User: A tyrosine sits among the strands of a site on the YokE-like PH domain-containing protein from Paenibacillus. What does a nanobody need to fit there?

Target sequence: MIIATQPYYKVERIVAADSIETIIHQRSLCLYSDRIETAYREFQLAEIFDISFRDLGQGQGVLYLHTKQGVYAYPVETAAEPFITEVKRLLP

Starting nanobody: QLQLVESGGGLVQAGGSLRLSCTASGSALVMGWFRQGPGKEREFVAYIVVEDGAPYYADSVKGRFTISRDNAKNTLYLQMNSLKSEDTAVYYCAAISLYDTDYDVWGKGTRVTVSS

Predicted structure:
Amino acid sequence: MIIATQPYYKVERIVAADSIETIIHQRSLCLYSDRIETAYREFQLAEIFDISFRDLGQGQGVLYLHTKQGVYAYPVETAAEPFITEVKRLLP
Amino acid sequence: QLQLVESGGGLVQAGGSLRLSCTASGSALVMGWFRQGPGKEREFVAYIVVEDGAPYYADSVKGRFTISRDNAKNTLYLQMNSLKSEDTAVYYCAAISLYDTDYDVWGKGTRVTVSS
Repeated sequence: MIIATQPYYKVERIVAADSIETIIHQRSLCLYSDRIETAYREFQLAEIFDISFRDLGQGQGVLYLHTKQGVYAYPVETAAEPFITEVKRLLP
Repeated sequence: QLQLVESGGGLVQAGGSLRLSCTASGSALVMGWFRQGPGKEREFVAYIVVEDGAPYYADSVKGRFTISRDNAKNTLYLQMNSLKSEDTAVYYCAAISLYDTDYDVWGKGTRVTVSS
């Protein structure tokens, strides 16, 4: 059962001979009772040291997952506080 | 395009110290060090979130290694003290750029060998 979700985006830049195209992919972090999942990664909550947020202004920011394998950064356009609150409630 | 150039690797005796440097050509959200020992998978060593300068360390190096950054020189440092044979590895500087969610820029690596 998904407890909370956090939309995030990934920017892909495609460079052509005389142009640059930007593609924005919409993705999600999904919180479960024991883990956080994306389409590409699974993070066991036991391996997460902390979750934090950097405000970039204008409704944009970066959510950081601090793990035993290092940090992962997730650019977000929505308020991250509800997700962070749920994650911190479940961290050991 | 962000580029990372490491230096400072070499041969050092156990118990000794070594300082690695990594000069970046541009901006990053996170800069850090990874290492890959013989026959092992690449592992996280330490990183800094650039905005606030907060350092984070793998358990295996806490208390022995110090990561720091000189903003004016755009240079990341790894001070390695009390070195052990298990620290023998190729050390990679890595960064999360402003446009990605994972480490997307890697240096070529610098070899550290710790002899007994």

Reply: Comparing designs can suggest an answer. However plausible, all the structures and binding effects here are predictions, not measurements. Numbering runs sequentially along each chain, without an antibody scheme.

User: Will the target be bound less tightly after the binder substitution Tyr103→Phe?

Reply: No, more tightly, by prediction. The start has no reliable pose, whereas Phe103 rests against target Val71. Dropping the hydroxyl probably suits that nonpolar neighbour. This becomes the best design so far.

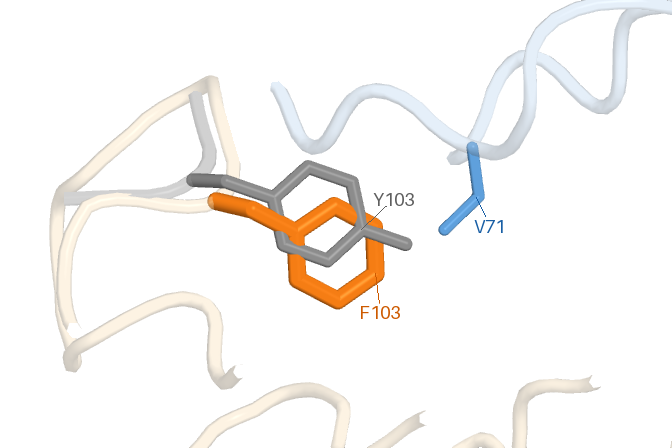
Tyr103→Phe beside target Val71, with the old side chain gray, the new one orange and target residues blue. The close-ups each come from a single predicted structure, whose polar contacts are dashed; some don't hold up in repeat predictions, and the text doesn't count them.

User: Is a design adding Val30→Tyr a weaker or stronger partner?

Reply: Far weaker, the prediction says. Val30 nestles against target Tyr64 and Val71, and with tyrosine no convincing pose emerges. The ring may be too large, so valine stays.

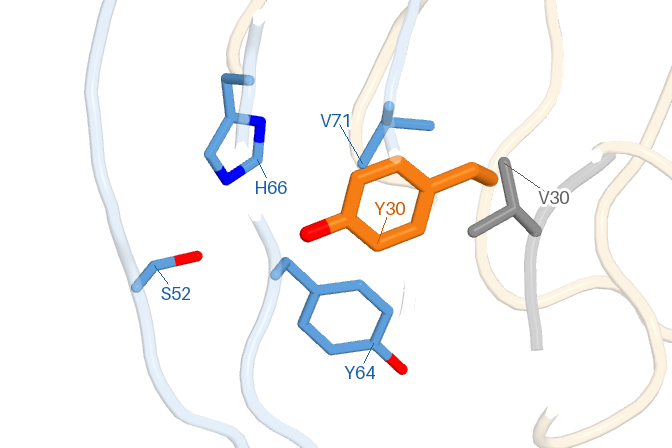
Val30→Tyr with target Ser52, Tyr64, His66 and Val71.

User: Is Leu29→Met/Val30→Met bad news for binding?

Reply: Yes, very bad news, as modelled. Leu29 meets target Val62 and Val30 meets target Tyr64 and Val71, but the double methionine design cannot be placed reliably. Crowding at 30 is again plausible, though neither substitution is isolated.

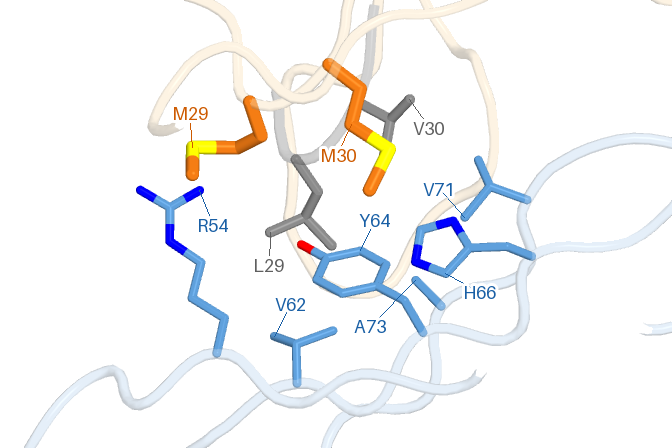
Leu29→Met/Val30→Met near target Val62, Tyr64 and Val71.

User: Will Leu29→Asn loosen the hold on the target?

Reply: No, the predicted hold is about equal. Asn29 trades leucine's contact with target Val62 for packing and a hydrogen bond with target Tyr64, while binder Tyr99 loses target Val11. Gains and losses may cancel, and Leu29 stays.

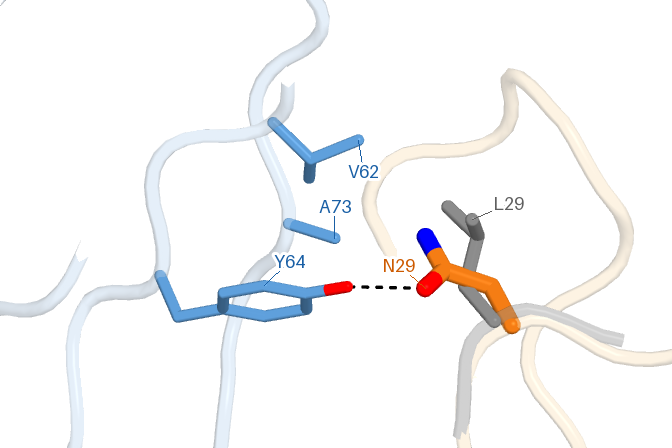
Leu29→Asn with target Val62, Tyr64 and Ala73.

User: Does Tyr99→Phe make a weaker or stronger partner?

Reply: Apparently neither, by prediction. Phenylalanine keeps the contacts with target Tyr9 and Pro75 but loses Val11. The hydroxyl seems dispensable, though the substitution is not carried forward.

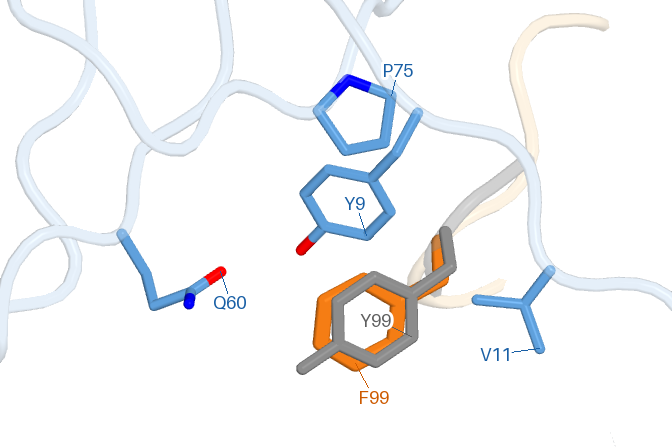
Tyr99→Phe near target Tyr9, Val11 and Pro75.

User: Is Tyr99→Ile bad for binding?

Reply: Yes, computed binding is far worse. Tyrosine lies against target Tyr9, Val11 and Pro75, whereas isoleucine leaves the pose uncertain. Since phenylalanine is tolerated, a flat ring probably matters here.

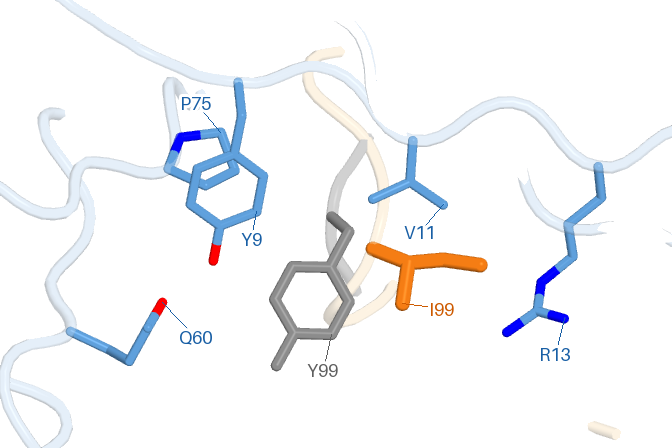
Tyr99→Ile near target Tyr9, Val11, Arg13 and Pro75.

User: Will the target be held less tightly after Val49→Thr?

Reply: Yes, less tightly, as modelled. Both side chains touch target Tyr64, so the contacts alone don't explain it. Threonine replaces a methyl with a hydroxyl, which may suit the aromatic neighbour less well.

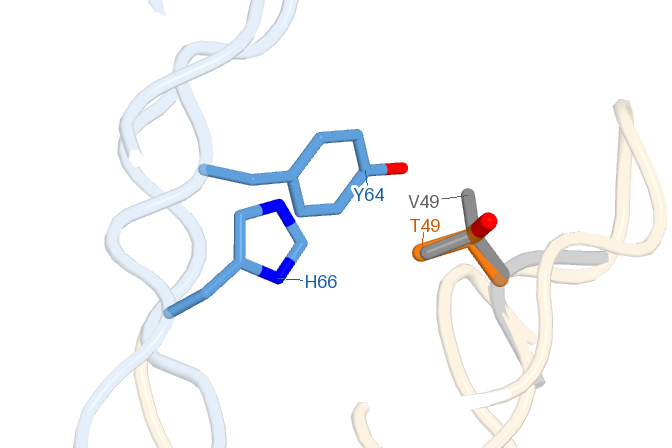
Val49→Thr beside target Tyr64 and His66.

User: Is the Asp100→Leu/Thr101→Met design weaker or stronger?

Reply: Weaker, by prediction. Leu100 cannot make aspartate's salt bridge to target Lys10. Thr101 touches target Ala73 and Tyr74 and forms a backbone-to-backbone hydrogen bond with Ala73, while Met101 instead meets target Val62 and Pro75. Binder Tyr99 also shifts from target Tyr9 and Val11 to Arg13. The loop seems to sit differently, and either substitution could be responsible.

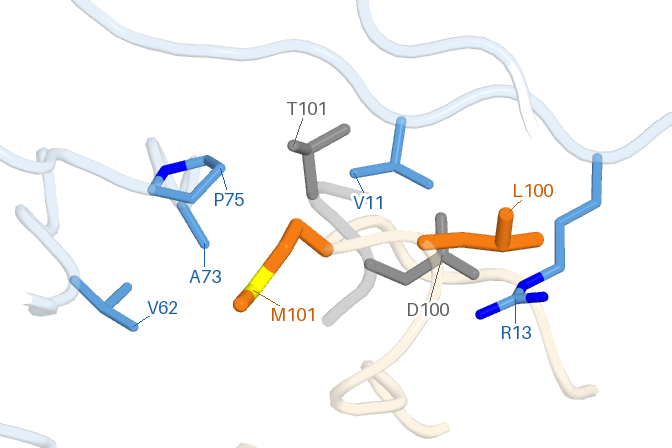
Asp100→Leu/Thr101→Met near target Val11, Arg13, Val62, Ala73 and Pro75, with the old binder laid onto the new pose.

User: Is Asp100→Trp/Asp102→Glu bad news?

Reply: No, neither good nor bad for predicted binding. Trp100 gives up the salt bridge to target Lys10 and only grazes target Val11 and Ala73. Glu102, like aspartate, pairs with target Arg41 and leans on Tyr72. The pair is not kept.

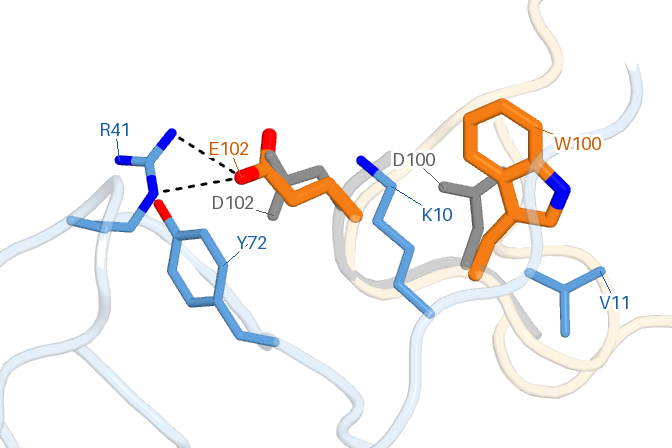
Asp100→Trp/Asp102→Glu with target Lys10, Val11, Arg41 and Tyr72.

User: Will binding be looser with Asp102→Glu alone?

Reply: No, it is predicted to tighten, making this the best design so far. The links to target Arg41 and Tyr72 persist, binder Tyr47 gains contact with target His66, and binder Leu29 eases off target Val62. The longer acid may let the binder settle better, a benefit that Trp100 apparently cancels in the previous design.

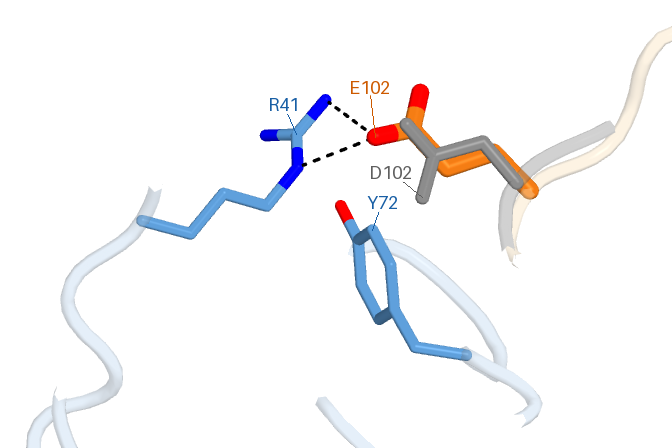
Asp102→Glu beside target Arg41 and Tyr72.

User: Does adding Val49→Asn give a weaker or stronger partner?

Reply: A much weaker one, as computed. Valine sits against target Tyr64, but asparagine yields no dependable pose. Together with threonine, this suggests that polar groups fit poorly here.

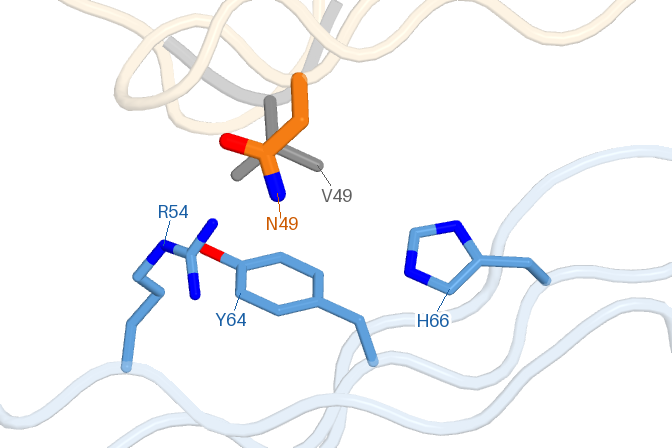
Val49→Asn near target Arg54, Tyr64 and His66.

User: Does Leu29→Val/Tyr56→Leu harm binding?

Reply: Yes, the predicted harm is large. Beforehand, Leu29 only brushes the target, while Tyr56 lies against target His66. Afterwards the pose is unresolved. Losing that ring contact is a plausible cause, but the valine may contribute.

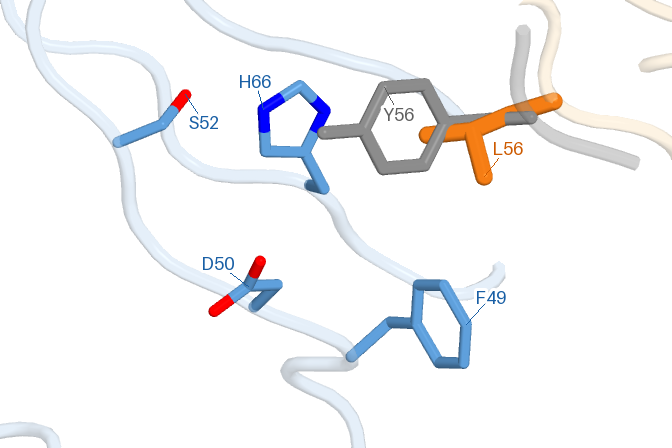
Tyr56→Leu with target Phe49, Asp50, Ser52 and His66.

User: Will the target be bound less tightly after Val49→Ile?

Reply: No, more tightly, by prediction, and this is now the best design so far. Isoleucine keeps the contact with target Tyr64, although binder Glu51 slips away from target Arg54. An extra nonpolar carbon may cover the tyrosine better, consistent with both polar replacements faring poorly.

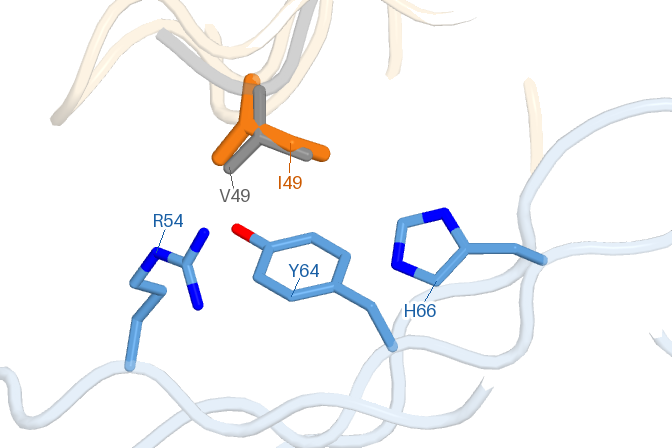
Val49→Ile near target Arg54, Tyr64 and His66.

User: Is a design adding Leu29→Phe/Glu51→Ile weaker or stronger?

Reply: Stronger, as modelled, so both are kept. Phe29 extends leucine's contact with target Val62 to Ala73 and Pro75, and Ile51 presses on target Arg54, which glutamate hardly reaches. Binder Ile96 gains target Tyr72, while binder Asp100 loses its salt bridge to target Lys10. Broader packing may outweigh that loss, though the credit cannot be divided.

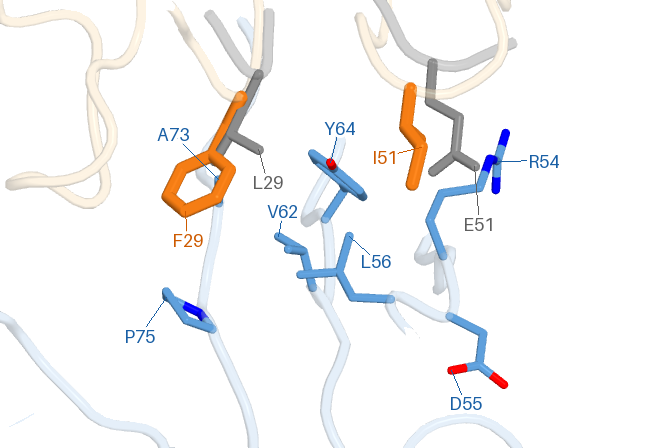
Leu29→Phe/Glu51→Ile with target Arg54, Val62, Ala73 and Pro75.

User: Is Leu98→Gln/Asp100→Thr bad news for binding?

Reply: Yes, the prediction is worse. Neither position touches the target much, before or after. However, binder Ile96 loses target Tyr72, and binder Tyr99 loses a backbone hydrogen bond to target Lys10. The pair may act indirectly, through loop shape.

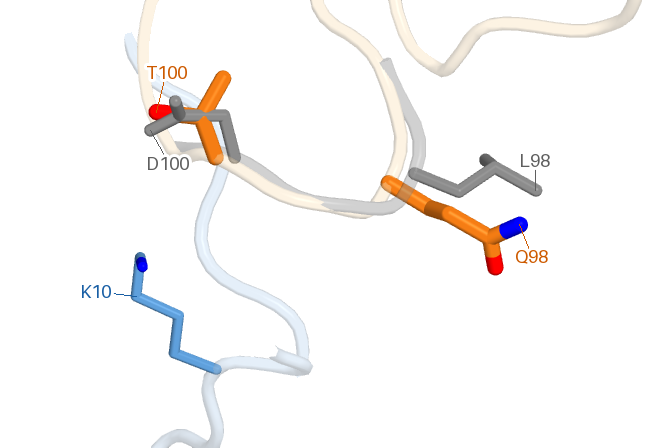
Leu98→Gln/Asp100→Thr near target Lys10.

User: Will Ile96→Trp loosen the grip?

Reply: Yes, the expected grip is far looser. Isoleucine fits against target Val71, Tyr72 and Ala73, whereas tryptophan leaves no trustworthy pose. Its double ring is probably too bulky to lie against that strand.

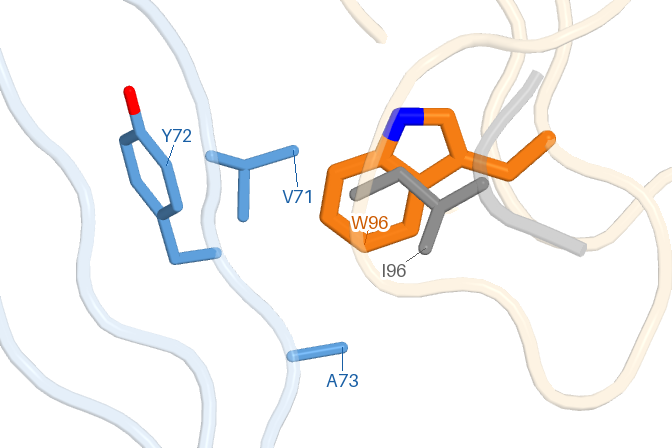
Ile96→Trp beside target Val71, Tyr72 and Ala73.

User: Which design is best overall?

Reply: The one carrying Leu29→Phe/Val49→Ile/Glu51→Ile/Asp102→Glu/Tyr103→Phe. It ranks far above the start and has a confidently predicted interface.

Its sequence: QLQLVESGGGLVQAGGSLRLSCTASGSAFVMGWFRQGPGKEREFVAYIIVIDGAPYYADSVKGRFTISRDNAKNTLYLQMNSLKSEDTAVYYCAAISLYDTEFDVWGKGTRVTVSS

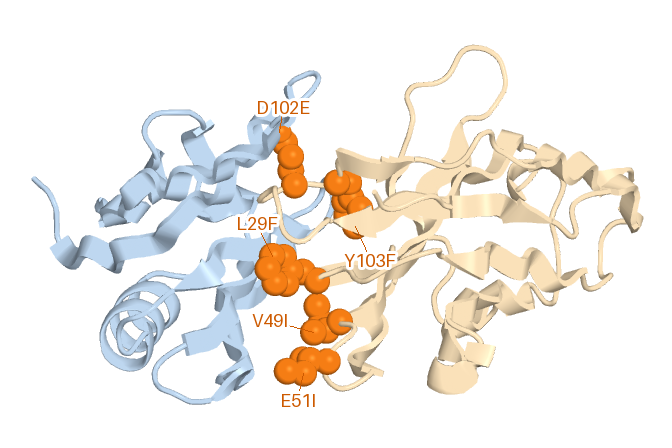
The final complex, with the target pale blue, the binder pale orange and side chains that differ from the start as orange spheres.

User: What does this target want from a binder?

Reply: The predictions favor well-sized nonpolar side chains across its strands. Binder Val30 and Ile49 cover target Tyr64, while binder Val30, Ile96 and Phe103 gather around target Val71. Binder Phe29 and Ile51, favored as a pair, extend the packing. An aromatic ring suits binder position 99, and binder Tyr47 and Tyr56 meet target His66.

Polar links complete the modelled interface: binder Glu102, preferred over aspartate, pairs with target Arg41, binder Asp52 pairs with target Arg54, and the backbone of binder Thr101 bonds to that of target Ala73.

On the binder, the predictions disfavor bulky rings at 30 and 96, polar side chains at 49, and loss of the ring at 99 and possibly 56. They also suggest caution at 98, 100 and 101, where paired substitutions disturb their neighbours' contacts.